# Mutating an antibody Fv against a Clostridium transporter

The target was a transporter from Clostridium, possibly just one domain of it. Its site consisted mostly of strands, with hydrophobic side chains alongside both acidic and basic ones.

Target sequence: MGNLISPSPISAPPNSIPSKSRGYNNIDLTGVNINGNALKGLMFKPIYMWLRDGTEFWCWISYIFSPHLGGFMWDGFRWINFEVDLRKIDVYSD

Starting Fv: VH: QVQLVQSGAEVKKPGSSVKVSCKASGYTSNNNIFSWVRQAPGQGLEWMGRINFSKGTTNYAQKFQGRVTITADKSTSTAYMELSSLRSEDTAVYYCARMSLVRSPGEDVEYWGQGTTVTVSS VL: QSVLTQPPSASGTPGQRVTISCSGSSSIMRKDDINWYQQLPGTAPKLLIYDDSYRPRGVPDRFSGSKSGTSASLAISGLQSEDEADYYCAATDLGGKYTVFGGGIKLTVL

Modelled complex:
């Protein structure tokens, strides 16, 4: 019974933004399945994400269903539901 | 749900400027890209440029570099496109479009405004 | 500096499968994301296909997109009279900074 609900974020993300240069590159997007597998180990905790268009945000990954992942992202005030295509992710960091 | 509402039709003289607005409602996230696309009568779609709301950065098509300025006002969720030194060939419908690589579940990938007719004549 | 070329027109009959093409360099077709738009007379463009082959919610699965070599294609199966419209391909670079539209193709349903 207790494991039927995915964890959700309950507090604001860390105050400091990680360095992009020290993050993990999503360069192997031609192997999209590999990138999804690498991100599975970072689910259910705050991570910082940079998209290929320069968009960046704290997020909390709740699911990965290729070609998408989703969960919660921090909009500056609260966690809101989000989804993003795996091919659009540039760099991520925990 | 997101709606994009653009400012009304404009009639302008050659050499003047026009500023078209595009107000987004129903969503206030900082993670939005607004693009401006125009279409002259009987012609195809022509991409003019874009702005990233969160970063404030812009990119313009080479054809419009130096004449177009795209800005954003986060407090009103409004993007603006200003085109200067107008000519008769700038007569077109000007569309704004909003896309976000990051979406709420159930949100559309891309939204378009209704278009703003700008007529340049003497 | 991407250039996309589309034929000016195409036609089909109800129930037919039609394919609308968009030509570009092999570099564009490998690197850029290809979108497809439908534009009915007097209306704003509507996104049909994004990122080469994905359909937004509400777009019927009889619309499909693909790309290979130097071209991208939009296929419409089970052609209907309401599919009579202008169709545009568009390419956006990997950084999402620049977009270019093809010249458009008028599809007539006979």
């Amino acid at each position: 019974m207790g494991n039927l609900i995915s964890p959700s974020p309950i507090s604001a993300p860390p105050n400091s933004i990680p360095s992009k240069s020290r993050g993990y590159n999503n360069i192997d997007l031609t192997g999209v399945n590999i990138n999804g597998n690498a991100l599975k180990g970072l689910m259910f905790k705050p991570i910082y994400m940079w998209l290929r268009d320069g968009t960046e945000f704290w997020c909390w990954i709740s699911y990965i269903f290729s070609p998408h992942l989703g969960g919660f992202m921090w909009d500056g005030f609260r966690w809101i539901n989000f989804e993003v295509d795996l091919r659009k992710i540039d760099v991520y960091s925990d | 749900q997101v709606q994009l509402v653009q400012s009304g039709a404009e009639v302008k003289k050659p050499g003047s400027s026009v500023k078209v607005s595009c107000k987004a409602s129903g969503y206030t996230s900082n993670n939005n890209i607004f693009s401006w696309v125009r279409q002259a009568p009987g012609q195809g779609l022509e991409w003019m440029g874009r702005i990233n709301f969160s970063k404030g950065t812009t990119n313009y098509a080479q054809k419009f570099q130096g004449r177009v300025t795209i800005t954003a006002d986060k407090s009103t969720s409004t993007a603006y496109m200003e085109l200067s030194s107008l000519r008769s060939e700038d007569t077109a419908v000007y569309y704004c479009a909003r896309m976000s690589l990051v979406r709420s579940p159930g949100e559309d990938v891309e939204y378009w405004g209704q278009g703003t007719t700008v007529t340049v004549s003497s | 500096q991407s250039v996309l070329t589309q034929p000016p027109s195409a036609s089909g009959t109800p129930g037919q499968r039609v394919t609308i093409s968009c030509s570009g360099s092999s570099s564009i077709m490998r690197k850029d994301d290809i979108n497809w738009y439908q534009q009915l007379p007097g209306t704003a463009p509507k996104l049909l296909i994004y990122d080469d082959s994905y359909r937004p919610r509400g777009v019927p699965d009889r619309f499909s997109g693909s790309k290979s070599g130097t071209s991208a294609s939009l296929a419409i199966s089970g052609l209907q009279s309401e599919d009579e419209a202008d169709y545009y391909c568009a390419a956006t670079d990997l950084g999402g900074k620049y977009t270019v539209f093809g010249g458009g193709i008028k599809l007539t349903v006979l």

All structures and binding effects described here were computed, not measured. H: and L: mark the antibody's heavy and light chains, numbered sequentially along each, and unprefixed residues belong to the target. Each mutant was made from, and compared with, the baseline, meaning the best design up to that point.

## 1. H:Asn31→Glu/H:Leu101→Lys

Predicted affinity fell sharply with this pair. In the baseline, H:Asn31 in CDR-H1 rested against Thr55, while H:Leu101 in CDR-H3 contacted Leu51, Asp53 and Lys88. The mutant could not be placed reliably on the target. Lysine beside Leu51 and Lys88 may have brought both a desolvation cost and charge repulsion, but the two mutations' effects could not be separated.

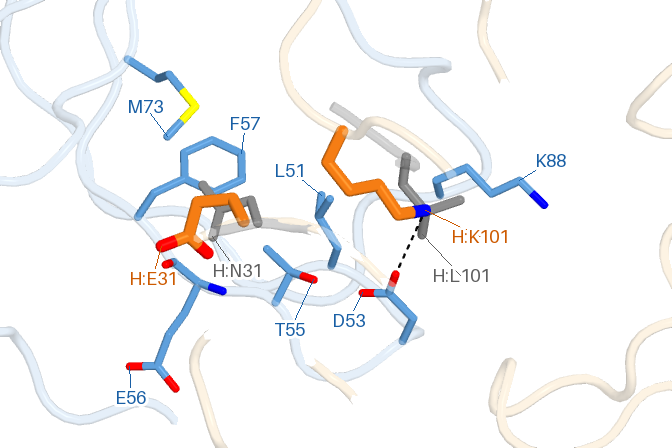
H:Asn31→Glu/H:Leu101→Lys near Leu51, Asp53, Thr55 and Lys88, with old side chains gray, new ones orange and target residues blue. The close-ups each come from a single predicted structure, whose polar contacts are dashed; a bond that most other predictions lack is treated as absent in the text.

## 2. H:Leu101→Glu

Glutamate at this CDR-H3 position lowered predicted affinity. It formed a salt bridge with Lys88, but gave up leucine's contact with Leu51 and put a negative charge close to Asp53. The new ion pair apparently could not pay for those costs.

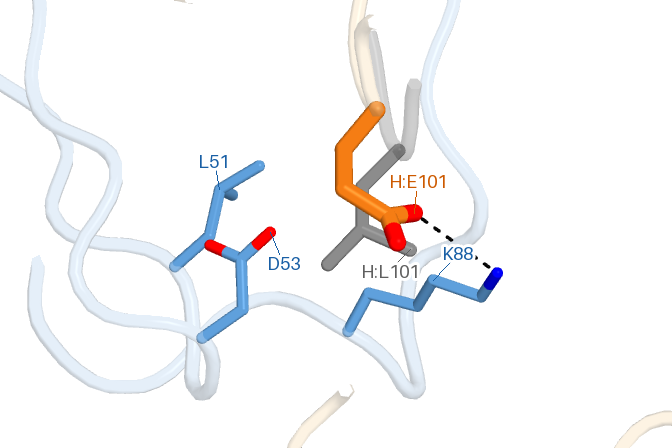
H:Leu101→Glu with Leu51, Asp53 and Lys88.

## 3. H:Asn31→Leu

Predicted affinity held about level, and the mutation was not kept. Asparagine had contacted Thr55, whereas leucine also reached Phe57 and Met73. Those extra hydrophobic contacts from CDR-H1 brought no clear benefit.

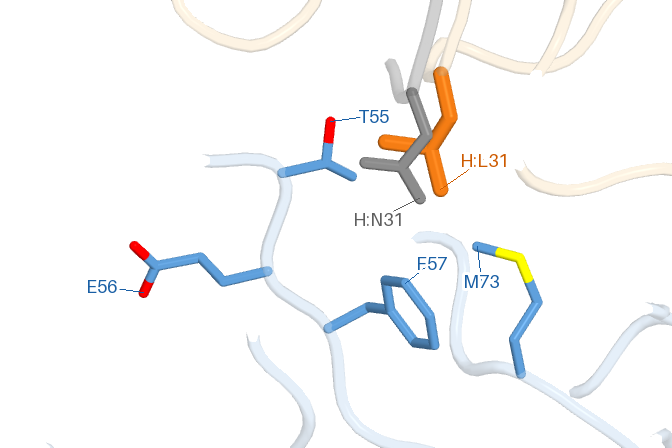
H:Asn31→Leu beside Thr55, Glu56, Phe57 and Met73.

## 4. L:Tyr50→His

This framework mutation left predicted affinity essentially unchanged. Neither ring made a consistent contact with the target, which probably explained the indifference. Tyrosine stayed.

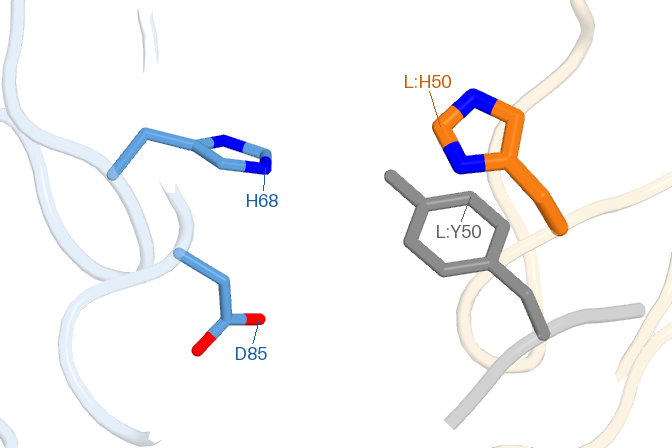
L:Tyr50→His, shown with His68 and Asp85.

## 5. H:Ile33→Tyr/H:Val102→His

The result was a steep fall in predicted affinity. H:Ile33 in CDR-H1 had lain against Asp53, and H:Val102 in CDR-H3 against the hydrophobic patch of Phe57, Met73 and Phe82. No trustworthy model of the mutant complex emerged. Polar histidine may have suited that patch poorly, or the bulkier tyrosine may have crowded Asp53, but neither was tested alone.

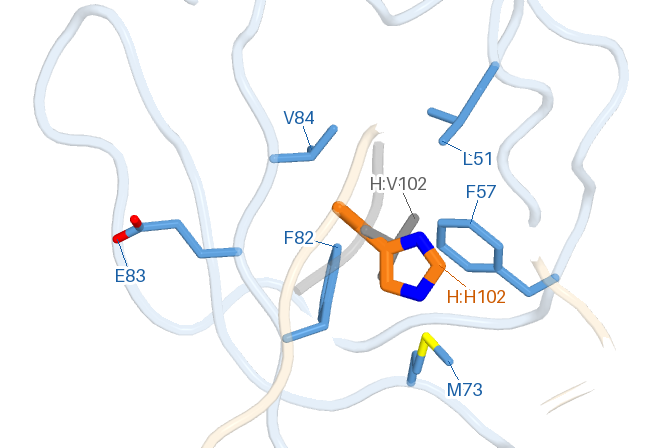
H:Val102→His among Leu51, Phe57, Met73 and Phe82.

## 6. H:Pro105→Met

With methionine in this CDR-H3 position, predicted affinity stayed about the same. It leaned on Asn81 as proline had, suggesting that the contact did not require proline's rigid ring. The baseline kept proline.

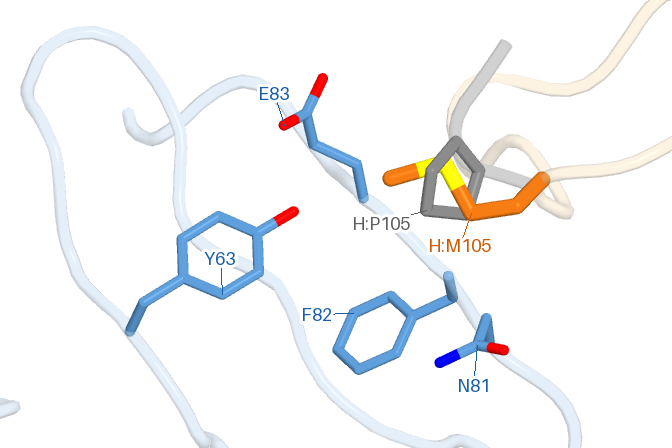
H:Pro105→Met with Tyr63, Asn81, Phe82 and Glu83.

## 7. H:Val102→Ile

Predicted affinity rose, and this mutant became the baseline. Isoleucine retained valine's contacts with Phe57, Met73 and Phe82 and added Leu51. Elsewhere, H:Asn31 gained a hydrogen bond to the Glu56 backbone. One extra carbon probably let CDR-H3 fill the hydrophobic patch more completely while preserving a β-branched shape.

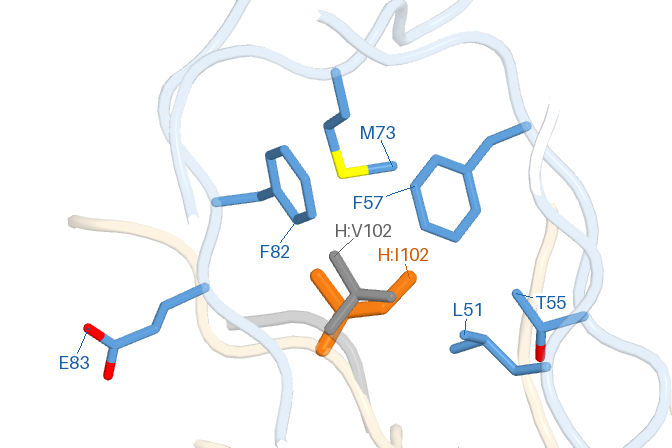
H:Val102→Ile among Leu51, Phe57, Met73 and Phe82.

## 8. H:Arg50→His

This CDR-H2 mutation brought predicted affinity down. Arginine had donated a hydrogen bond to the Asp53 backbone, while the shorter histidine made no lasting target contact. H:Asn52 and L:Gly95 also lost their hydrogen bonds to that backbone, so arginine may have supported a small network holding the target loop.

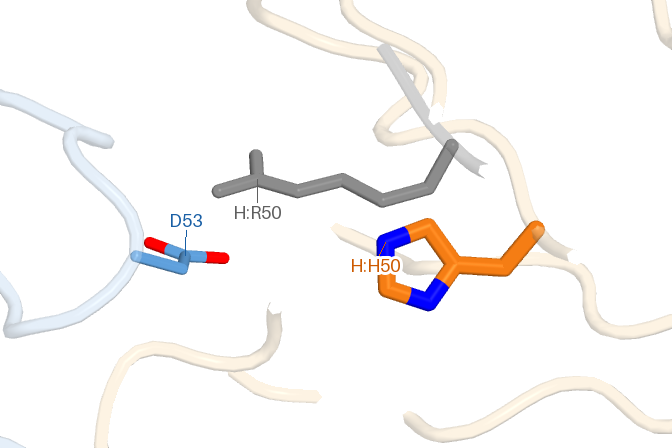
H:Arg50→His, shown with Asp53.

## 9. H:Arg103→Val/H:Ser104→Gln

Predicted affinity fell when these CDR-H3 neighbors changed together. Valine preserved the main-chain hydrogen bond with Glu83 but lost arginine's hydrogen bond to His68. Glutamine, like serine, only grazed Ile80 and Asn81, adding a faint contact with Met73. Losing the long polar arginine was a plausible cause, though glutamine could have contributed.

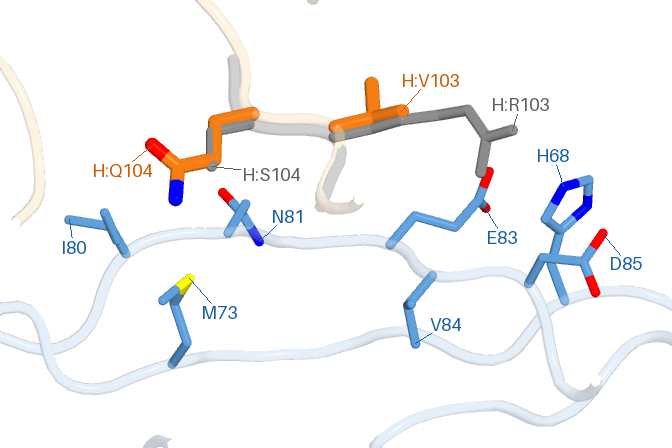
H:Arg103→Val/H:Ser104→Gln with His68, Met73, Ile80, Asn81 and Glu83.

## 10. H:Pro105→Asn

Asparagine here reduced predicted affinity. Proline's packing against Asn81 dwindled to a light touch, and the bond from H:Asn31 to the Glu56 backbone disappeared. Since methionine had been tolerated on the earlier baseline, the loss of nonpolar packing seemed a better explanation than the loss of rigidity.

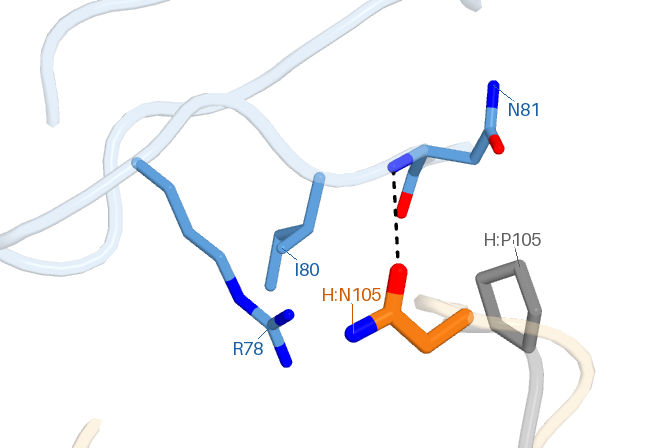
H:Pro105→Asn near Arg78, Ile80 and Asn81.

## 11. L:Ser53→Asn

Predicted affinity dropped with this CDR-L2 mutation. Neither serine nor asparagine engaged the target consistently, so the contacts did not explain the result.

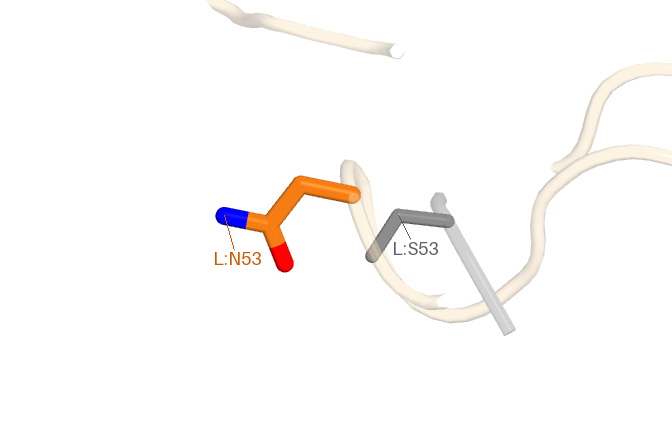
L:Ser53→Asn, with no target residue near enough to draw.

## 12. H:Ser104→Leu

Leucine raised predicted affinity and joined H:Ile102 in the baseline. Where serine had merely brushed Ile80 and Asn81, leucine settled against Ile80 and Phe82, extending the hydrophobic face of CDR-H3.

H:Asn52 gained a hydrogen bond to Asp53, while those from H:Asn31 to Glu56, H:Arg103 to His68 and L:Gly95 to Asp53 were lost. Burying more nonpolar surface apparently outweighed these losses, perhaps because water can replace exposed hydrogen bonds at little cost.

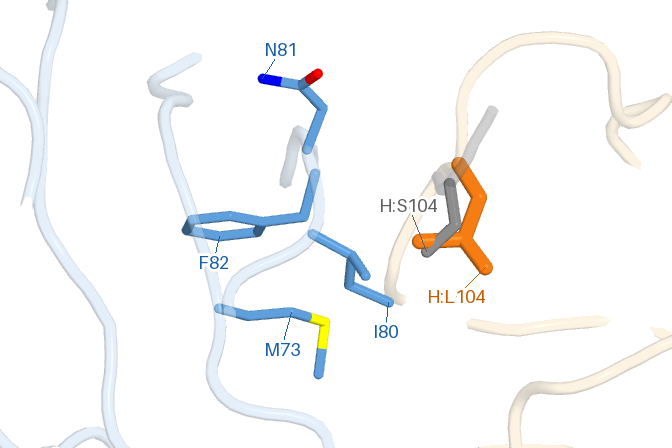
H:Ser104→Leu beside Met73, Ile80, Asn81 and Phe82.

## 13. L:Gly95→Gln

A large fall in predicted affinity followed this CDR-L3 mutation. Both residues only skimmed Arg52 and Asp53, but contacts shifted elsewhere. Packing was lost between H:Arg103 and Glu83, L:Tyr54 and His68, and L:Leu94 and Arg87. Meanwhile, H:Arg103 regained its hydrogen bond to His68, and L:Asp52 formed a salt bridge with Arg87. Glycine may have permitted a loop shape that glutamine could not adopt, though the local contacts did not establish this.

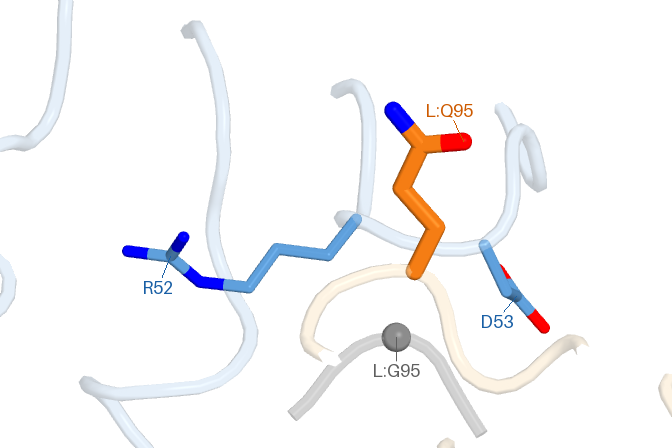
L:Gly95→Gln next to Arg52 and Asp53.

## 14. L:Asp33→Ile/L:Asp51→Trp

Replacing both aspartates sent predicted affinity far lower. L:Asp33 in CDR-L1 had formed salt bridges with Arg87 and Lys88, and L:Asp51 in CDR-L2 had paired with Lys88 despite sitting near the like-charged Asp85. Isoleucine now lay against Lys88, and tryptophan against His68, Val84, Asp85 and Lys88.

Elsewhere, L:Asp52 paired with Arg87, L:Tyr54 hydrogen-bonded to His68, H:Ile102 traded Leu51 for Val84, and H:Asn52 lost a bond to Asp53. The added packing probably could not make up for stripping Lys88 of its charge partners, although each mutation's share remained unknown.

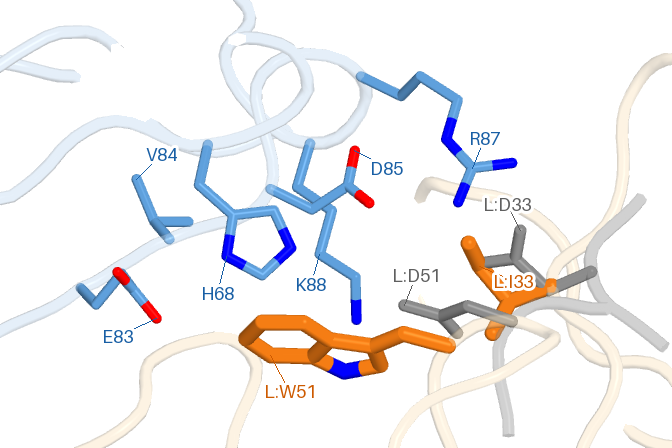
L:Asp33→Ile/L:Asp51→Trp with His68, Val84, Asp85, Arg87 and Lys88.

## 15. H:Asn32→Tyr/H:Asn52→Leu

Predicted affinity rose, and both mutations were carried forward. Position H:32 in CDR-H1 had no stable target contact before or after. In CDR-H2, leucine exchanged asparagine's hydrogen bonds to Asp53 for packing against Asp53 and Gly54, while H:Lys55 went from resting on Gly54 to hydrogen-bonding its backbone. A snugger fit around these residues may have helped, but so might an indirect effect of tyrosine on the antibody's loops.

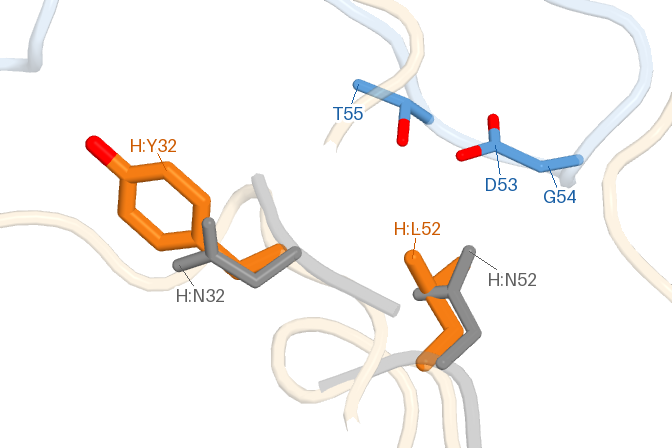
H:Asn32→Tyr/H:Asn52→Leu, shown with Asp53, Gly54 and Thr55.

## The best design and what the predictions favored

The best design carried H:Asn32→Tyr/H:Asn52→Leu/H:Val102→Ile/H:Ser104→Leu. Its predicted affinity was far above that of the start, and its interface was modelled with confidence.

Final Fv: VH: QVQLVQSGAEVKKPGSSVKVSCKASGYTSNNYIFSWVRQAPGQGLEWMGRILFSKGTTNYAQKFQGRVTITADKSTSTAYMELSSLRSEDTAVYYCARMSLIRLPGEDVEYWGQGTTVTVSS VL: QSVLTQPPSASGTPGQRVTISCSGSSSIMRKDDINWYQQLPGTAPKLLIYDDSYRPRGVPDRFSGSKSGTSASLAISGLQSEDEADYYCAATDLGGKYTVFGGGIKLTVL

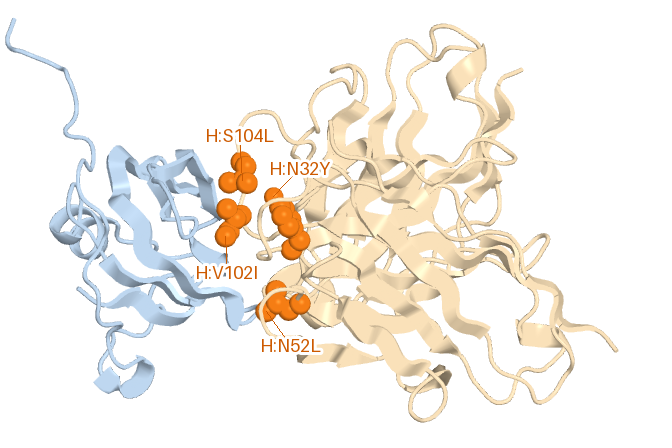
The whole final complex, with the target pale blue, the binder pale orange and side chains that differ from the start as orange spheres.

The predictions favored a largely hydrophobic CDR-H3: leucine at H:101 against Leu51, isoleucine at H:102 against Leu51, Phe57, Met73 and Phe82, and leucine at H:104 against Ile80 and Phe82. H:Arg103 supplied a main-chain bond to Glu83, and either proline or methionine suited H:105.

Around that core, they favored arginine at H:50, glycine at L:95, serine at L:53, and H:Leu52 together with H:Tyr32. The best design also kept H:Ile33 on Asp53 and complementary charges, with H:Lys55 facing Glu56 and the aspartates at L:33 and L:51 facing the Arg87–Lys88 patch.

They argued against glutamate at H:101, asparagine at H:105 and making both of those aspartates hydrophobic. Lysine at H:101, histidine at H:102 and valine at H:103 were also suspect, though seen only in double mutants. Added hydrophobic contact raised predicted affinity most clearly at H:102 and H:104, and made no evident difference at H:31.